Antibody Fv variants against a TfoX N-terminal domain-containing protein

The target was a TfoX N-terminal domain-containing protein from Pseudomonadota: MPLSPGFSDYVVELLAGLGRVEARRMFGGAGLFRDGVMFGVLLNDVVYFRVDDALQADLKAQGSEPWVYTRNDEAREMGYWRMPETAADDPDEAVDVARRSYAAAVKRKGDGVTKPKRTAAKKAPVKKAATVKSPAKARAKK

The starting Fv, numbered sequentially along its heavy (H:) and light (L:) chains, was: VH: QITLKESGPTLVKPTQTLTLTCTVSGFSVSKYRVHWIRQPPGKALEWLGVIKADGDTSYNAAFMSRLTITKDNSKNQVVLTMNNMDPVDTATYYCARLFTFRVSFAYWGQGTLVTVSS VL: DIQMTQSPSSLSASVGDRVTITCKASQDIYNRLAWYQQKPGKAPKLLIYDASRRRTGVPDRFSGSGYGTDFTFTISSLQPEDIATYFCQQTYDYPYTFGQGTKLEIK

Co-folded model of the target and the binder:
């Protein structure tokens, strides 16, 4: 399912306290970037954050779950976990989680960590035209 | 505890301007969007518009020419102004906030009935 | 604008009955649909979001289903306190639009 119109803008608004966050359209969704570092992914109107071990444990304790990509009957965890439902209603909590996520993303990039290995995964989504929100208008956006 | 409360006149004459104030507690209008929604008696709810955390607005095109939404972050208030009122604008007016970042309205004011009549 | 057509407009049922209300969107809205309960003189109460997810505290006799354009709201066993008007809302795009409602009464 594509991103709803205005979803990316809403998430950028929610995370404004982190600094200048940019959403860039990607296959079937969008990537969240700060200073050129991707720390988040938007898929099916769900926010996923890059994690390290500590953040993963905290998110799991809050009932979050990993983004799992299945290809050729083989599941892979992509190193991103769902933003807690409570954070969607709390910009301060959302920014706190995003700050930790950004730090984890920066450290992973500096360590030279590559994407998870893909083995017998199912056919990857070849093209999902993420609907980038309509041009700015007097209409309300999410 | 999150609360929203609408206040303003309950009777307006045709052609006059309606001004309603939504007073909010339990969250800051500087960080959350606030929507205005109305319900004519016995009819469907109508979404009027939204003011975003940064003060940007979006309006339903059907009301856009007559509608302005503003806010005062220091007072935690959102103001609806609707020009050139007509008897068909008689409705209960609500301010509301989203439950999640999907547009599902979980937090509503009590509503205020505005009657437009000579 | 996305039109939401709700049926029936009114419904009478007995306590314990299964009640079904439908809502149709004029275009694909995927699962971006909410259901509300509204009692006279009160603000709407959100029951279901994303077509099928119950809000915390909503009894499990309330359920929703559907995807695309056709959506169903069900009360599995009607209770006396369920007398209200129920309506859907598409949550996909501005302007957000609502069904005209179904007035539910007890026989």
């Amino acid at each position: 399912m594509p991103l709803s119109p205005g979803f990316s803008d809403y998430v950028v608004e929610l995370l404004a306290g982190l600094g200048r966050v940019e959403a860039r359209r990607m296959f079937g969704g969008a990537g969240l970037f700060r200073d050129g570092v991707m720390f988040g992914v938007l898929l099916n109107d769900v926010v996923y954050f890059r994690v390290d071990d500590a953040l993963q444990a905290d998110l799991k304790a809050q009932g979050s779950e990993p983004w799992v990509y299945t290809r050729n009957d083989e599941a892979r965890e992509m190193g991103y976990w769902r933003m807690p439902e409570t954070a969607a209603d709390d910009p301060d909590e959302a920014v706190d989680v995003a700050r930790r996520s950004y730090a984890a993303a920066v450290k992973r990039k500096g360590d030279g960590v590559t994407k998870p290995k893909r083995t017998a995964a199912k056919k990857a989504p070849v093209k999902k035209a993420a609907t980038v929100k309509s041009p700015a208008k007097a209409r309300a956006k999410k | 505890q999150i609360t929203l409360k609408e206040s303003g006149p309950t009777l307006v004459k045709p052609t006059q301007t309606l001004t309603l104030t939504c007073t909010v507690s339990g969250f800051s209008v500087s960080k959350y969007r606030v929507h205005w929604i109305r319900q004519p008696p016995g009819k469907a709810l109508e979404w009027l518009g939204v003011i975003k955390a940064d003060g940007d607005t979006s309006y339903n095109a059907a009301f856009m020419s007559r509608l302005t939404i503003t806010k005062d972050n220091s007072k935690n208030q959102v103001v609806l102004t609707m020009n050139n009122m007509d008897p068909v604008d008689t409705a209960t007016y609500y301010c509301a906030r989203l439950f999640t970042f999907r547009v599902s309205f979980a937090y509503w004011g009590q509503g205020t009935l505005v009657t437009v009549s000579s | 604008d996305i039109q939401m057509t709700q049926s029936p407009s009114s419904l009478s049922a007995s306590v314990g009955d299964r009640v079904t209300i439908t809502c149709k969107a004029s275009q694909d809205i995927y699962n971006r649909l909410a259901w509300y309960q509204q009692k006279p003189g009160k603000a709407p109460k959100l029951l279901i979001y994303d077509a099928s997810r119950r809000r915390t505290g909503v009894p499990d006799r309330f359920s929703g289903s559907g995807y695309g354009t056709d959506f169903t709201f069900t009360i599995s066993s009607l209770q006396p306190e369920d007398i209200a008007t129920y309506f859907c809302q598409q949550t996909y795009d501005y302007p957000y639009t609502f069904g005209q409602g179904t007035k539910l009464e007890i026989k």

All structures and substitution effects were inferred from computational predictions, and none was measured.

The predicted outcome of H:K52D for engagement of the target was a large loss against the starting design, the first incumbent. H:Lys52 in CDR-H2 had only grazed target Glu13, and the variant could not be placed reliably. An aspartate that near a glutamate may have been repelled.

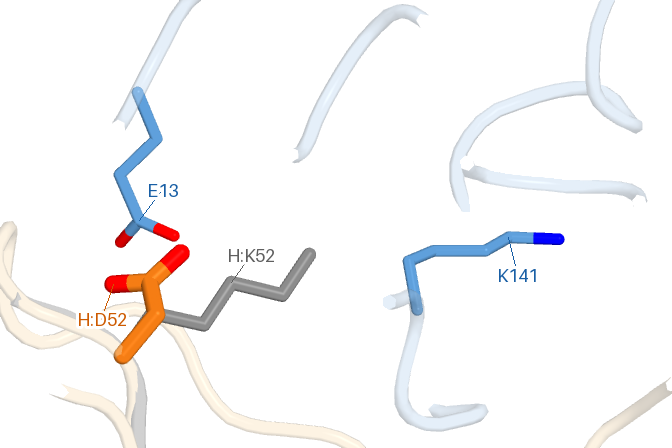
H:K52D overlaid on the earlier pose, with the old side chain gray, the new one orange, and target Glu13 and Lys141 blue. The close-ups each come from a single predicted structure, whose polar contacts are dashed; the description keeps to bonds found in a majority of the models.

The L:Y92K variant's modelled affinity was far lower than the incumbent's. L:Tyr92 in CDR-L3 had rested against target Ser4 and Pro5, and no dependable pose emerged with lysine. Aromatic rings stack well on proline, and a flexible, charged chain was probably a poor replacement.

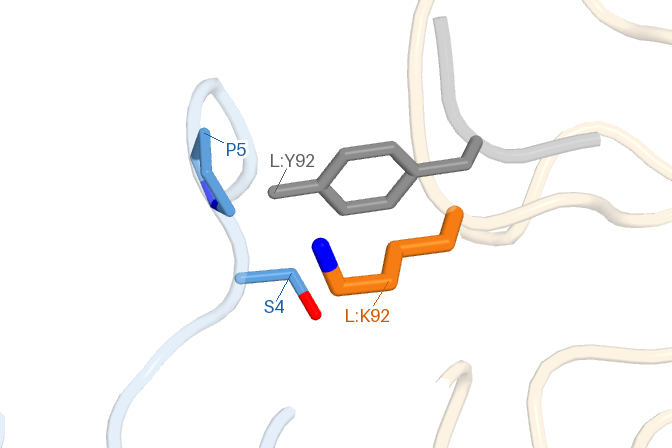
L:Y92K beside target Ser4 and Pro5.

Against the incumbent, L:N31G was predicted to be about equivalent and was not kept. L:Asn31 in CDR-L1 had touched target Met1, whereas glycine made no lasting contact, suggesting that this packing contributed little.

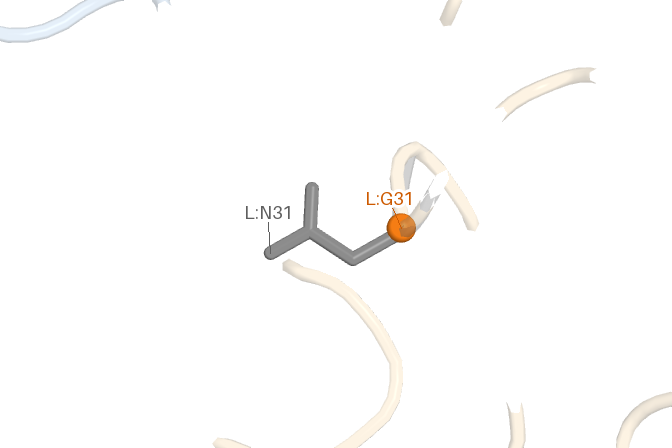
L:N31G, with the old binder overlaid on the new pose and no target residue near enough to draw.

For H:K31N, the computed outcome was a large loss. H:Lys31 in CDR-H1 had lain against target Pro91 and formed a salt bridge with target Asp92. The variant had no reliable placement, perhaps because the shorter, neutral asparagine could not preserve that charge pair.

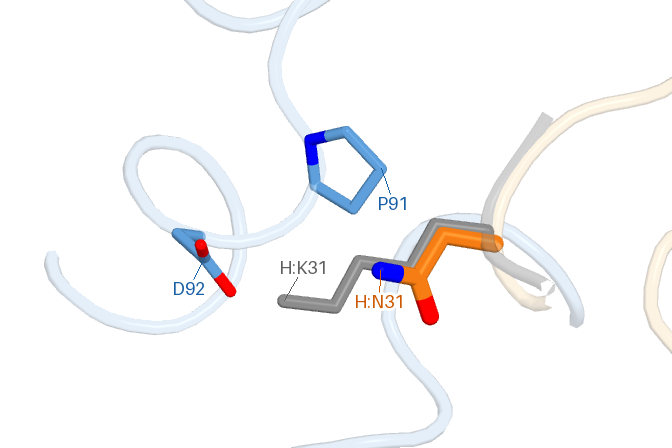
H:K31N overlaid on the earlier pose, near target Pro91 and Asp92.

The H:R97H variant's expected affinity was lower than the incumbent's. H:Arg97 in CDR-H3 had formed a salt bridge with target Asp89, and histidine left the pose uncertain. Being shorter and mostly uncharged, histidine was likely a weaker partner for the carboxylate.

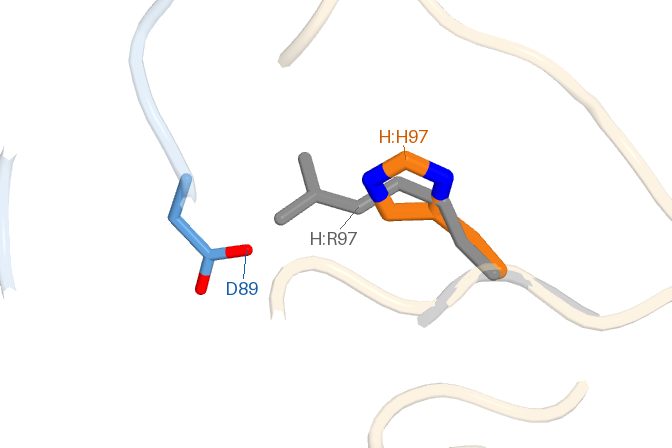
H:R97H overlaid on the earlier pose, near target Asp89.

H:F101V was modelled as roughly equal to the incumbent, which stayed. H:Phe101 in CDR-H3 had nestled among target Phe7, Tyr10, Val47, Met83 and Ala88. In a shifted pose, valine kept only Phe7, and H:Arg102 approached the like-charged target Arg82. The contacts did not explain why this was tolerated.

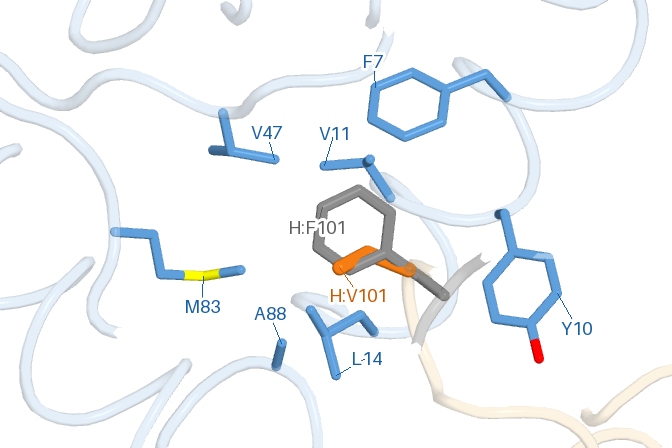
H:F101V among target Phe7, Tyr10, Val47, Met83 and Ala88.

The predicted result of H:F101N/L:N31D was a large loss of engagement. No trustworthy pose replaced the packing of H:Phe101 in the target's hydrophobic patch and of L:Asn31 on target Met1. Burying a polar amide in that patch may have been costly, but its effect could not be separated from that of the new light-chain charge.

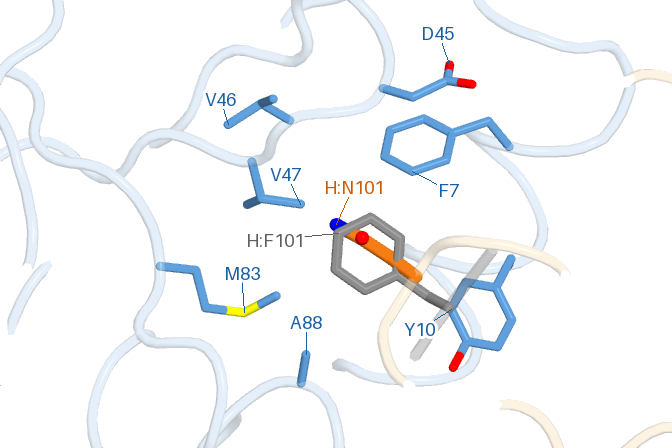
H:F101N among target Phe7, Tyr10, Val47, Met83 and Ala88.

The H:V50P variant's computed affinity was higher, and it became the incumbent. Neither valine nor proline at this CDR-H2 position held a stable contact with the target, although the pose moved. Proline restricts the backbone and might have reshaped the loop, but direct contacts offered no explanation.

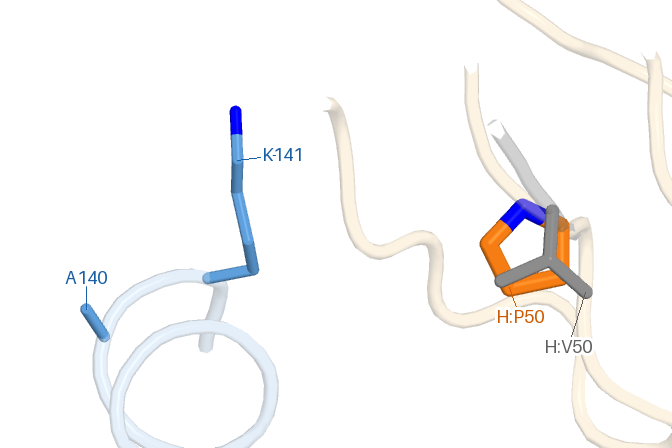
H:V50P with target Ala140 and Lys141.

Against the new incumbent, H:A53R was predicted to bind more strongly and was carried forward. H:Ala53 in CDR-H2 had packed against target Glu13 and hydrogen-bonded to it through its own backbone. Arginine kept both interactions and added a hydrogen bond to the Glu13 backbone. As the pose shifted, H:Arg102 gained a salt bridge with target Glu85, and H:Lys31 left target Pro91. A long, positive donor plausibly suited this acidic surface.

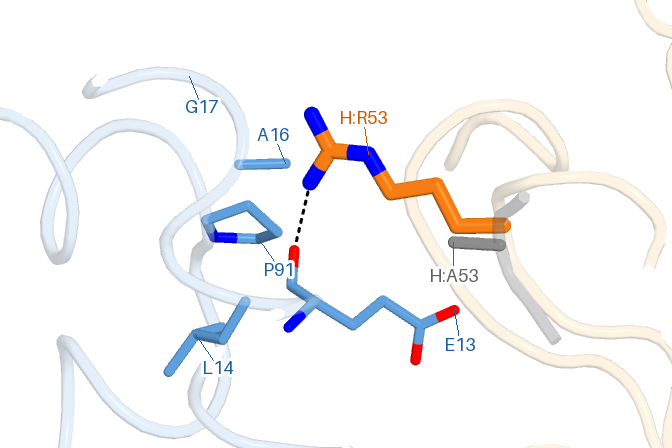
H:A53R near target Glu13, Leu14, Ala16, Gly17 and Pro91.

The modelled outcome of L:R32M/L:Y94L was a large loss. In the incumbent, L:Arg32 in CDR-L1 had touched target Met1, hydrogen-bonded to the backbone of target Asn44 and paired with target Asp45, while L:Tyr94 in CDR-L3 had met target Thr131. The variant could not be positioned with confidence. Losing the salt bridge was a plausible cause, though neither substitution was tested alone.

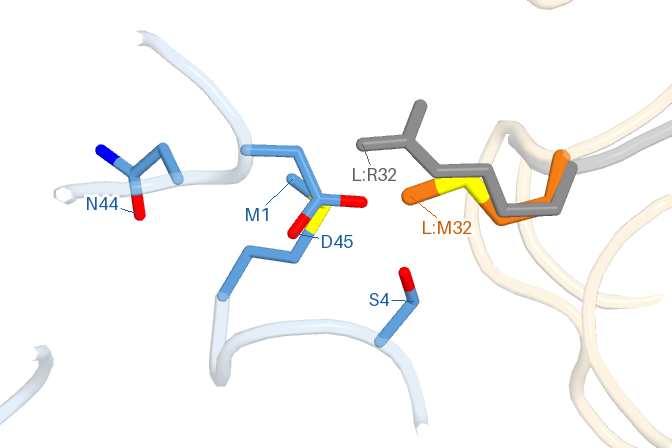
L:R32M near target Met1, Ser4, Asn44 and Asp45.

The L:Y92E/L:P95L variant's predicted affinity was far below the incumbent's. Glutamate only brushed target Ser4 and Pro5, where tyrosine had packed, and L:95 had no persistent contact before or after. The pose moved, L:Asp93 lost target Pro5, H:Arg102 switched from target Glu85 to Asp45, and L:Arg53 neared the like-charged target Arg82. The result fitted the earlier suggestion that the ring at L:92 mattered, although removing the proline could also have disturbed CDR-L3.

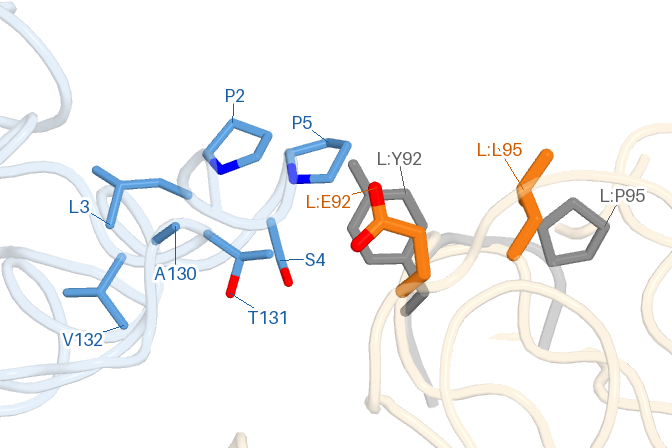
L:Y92E/L:P95L with target Pro2, Ser4, Pro5 and Thr131.

Relative to the incumbent, H:S58D/H:F101L was computed to bind more strongly, and both substitutions were kept. H:58 in CDR-H2 made no stable contact as either residue. At H:101, leucine retained target Phe7, Tyr10 and Ala88, traded Met83 for Val11 and Leu14, and formed a backbone-to-backbone hydrogen bond with Ala88. In the adjusted pose, H:Phe99 met target Asp89, and H:Val103 and L:Tyr96 engaged target Tyr10. Leucine may have fitted the helical face better, but the aspartate's share was unresolved.

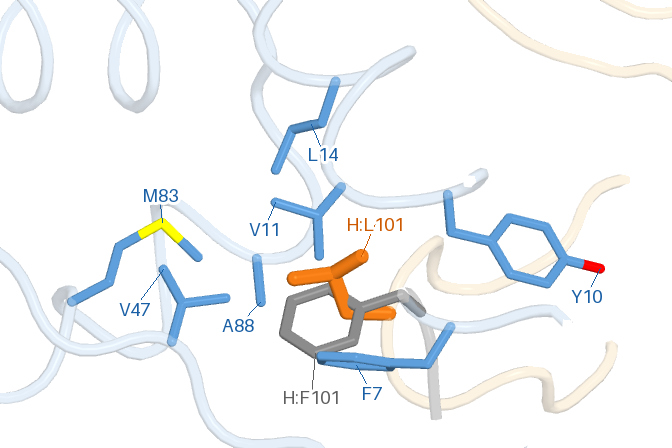
H:F101L among target Phe7, Tyr10, Val11, Leu14, Met83 and Ala88.

The expected outcome of H:L101Y for engagement was a large loss. Tyrosine kept target Phe7 and Tyr10 but reached Val47 and Met83 in place of Val11, Leu14 and Ala88. The backbone bond to Ala88 disappeared, as did H:Thr100's hydrogen bonds to target Asp89 and H:Tyr32's packing against it. The bulkier, hydroxyl-bearing ring probably kept the loop from seating closely.

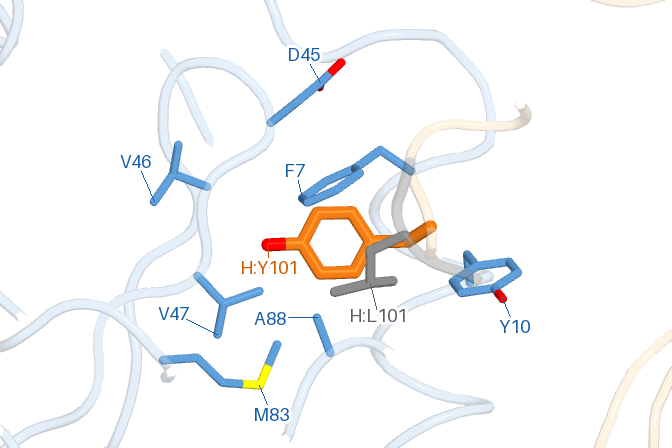
H:L101Y among target Phe7, Tyr10, Val47, Met83 and Ala88.

The L:Y30M/L:R53N variant's modelled affinity was about the same as the incumbent's, and it was set aside. L:Tyr30 in CDR-L1 had covered target Met1 and Pro2, whereas methionine covered Pro2 and Ser4. Asparagine in CDR-L2 gave up only a marginal contact with target Glu85. The pose shifted, bringing CDR-H2 against target Ala140 and Lys141 and costing L:Arg32 a hydrogen bond to target Ser4, so gains and losses may have balanced.

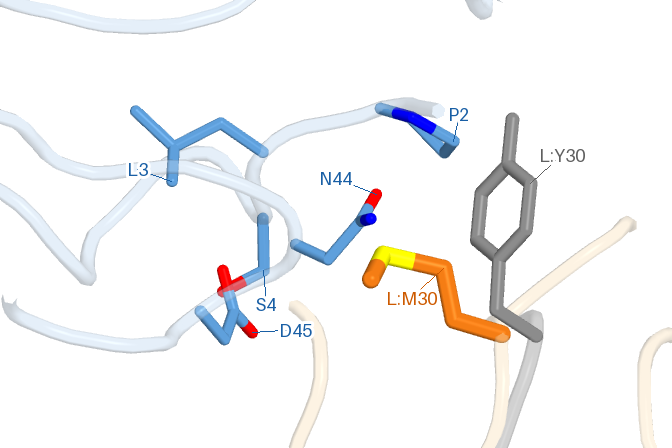
L:Y30M near target Pro2, Ser4 and Asp45, with the old binder overlaid on the new pose.

Against the incumbent, L:R32Y was predicted to be weaker. Arginine had formed a salt bridge with target Asp45 and a hydrogen bond with target Ser4. Tyrosine touched both and hydrogen-bonded to Asp45, while H:Arg33 and H:Leu98 lost their packing on target Tyr10. A neutral hydrogen bond apparently could not replace the charge pair.

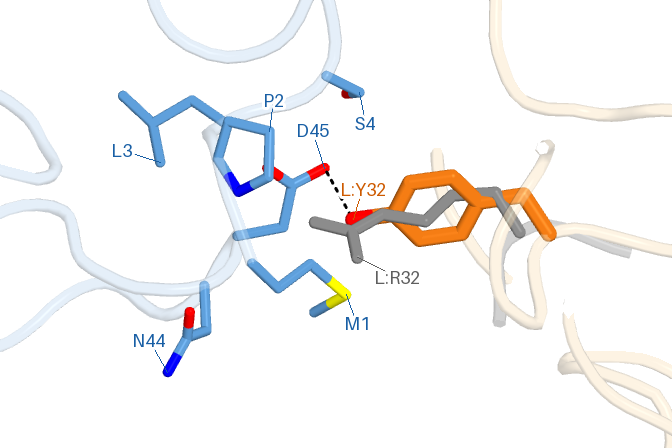
L:R32Y near target Met1, Ser4, Asn44 and Asp45.

The computed outcome of L:R32K was an improvement, and it became the incumbent. Lysine kept the salt bridge with target Asp45, dropped the bond to target Ser4 and settled against target Met1. Elsewhere, H:Tyr59, H:Met64 and H:Leu67 gained contacts with target Lys142. Taken with the methionine and tyrosine variants, this suggested that positive charge mattered more here than arginine's particular shape.

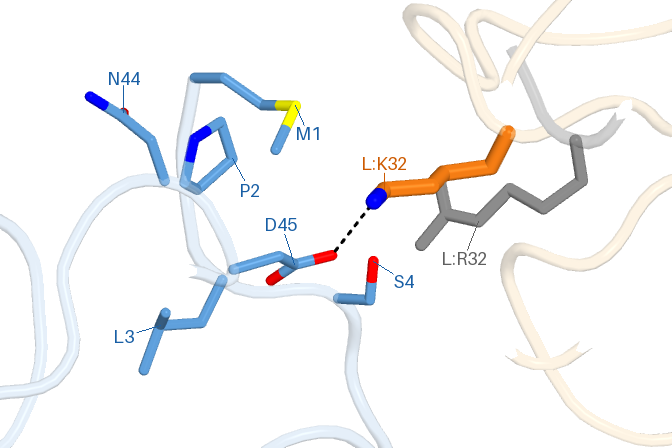
L:R32K near target Met1, Ser4, Asn44 and Asp45.

The best design overall carried H:V50P/H:A53R/H:S58D/H:F101L/L:R32K. It was predicted to engage the target far better than the start, with a confidently modelled interface.

Its sequence was: VH: QITLKESGPTLVKPTQTLTLTCTVSGFSVSKYRVHWIRQPPGKALEWLGPIKRDGDTDYNAAFMSRLTITKDNSKNQVVLTMNNMDPVDTATYYCARLFTLRVSFAYWGQGTLVTVSS VL: DIQMTQSPSSLSASVGDRVTITCKASQDIYNKLAWYQQKPGKAPKLLIYDASRRRTGVPDRFSGSGYGTDFTFTISSLQPEDIATYFCQQTYDYPYTFGQGTKLEIK

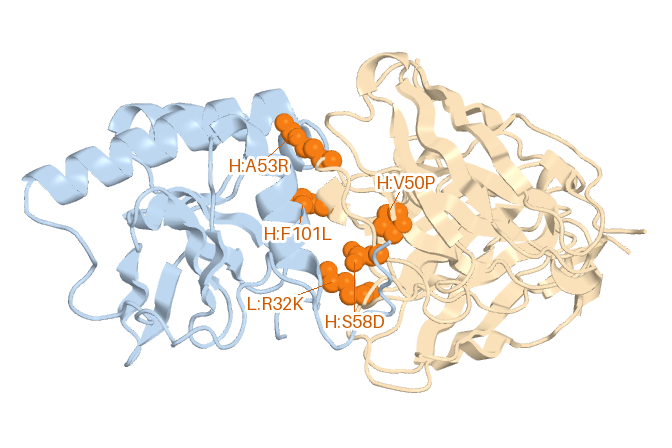
The final complex, with the target pale blue, the binder pale orange and side chains that differ from the start as orange spheres.

Overall, the predictions favored positive side chains facing the target's acids: H:Lys31 at Asp92, H:Arg97 at Asp89, H:Arg53 at Glu13, and L:Lys32, in preference to arginine, at Asp45. H:Arg33 and H:Arg102 also paired with target Glu13 and Glu85, though neither was varied. Against the hydrophobic patch of target Phe7, Tyr10, Val11, Leu14 and Ala88, they favored leucine at H:101, introduced together with H:Asp58. They also favored tyrosine at L:92 against target Ser4 and Pro5, and proline at H:50 despite its lack of direct contact. They argued against neutral residues at H:31, H:97 or L:32, aspartate at H:52, a charge at L:92, and tyrosine or possibly asparagine at H:101.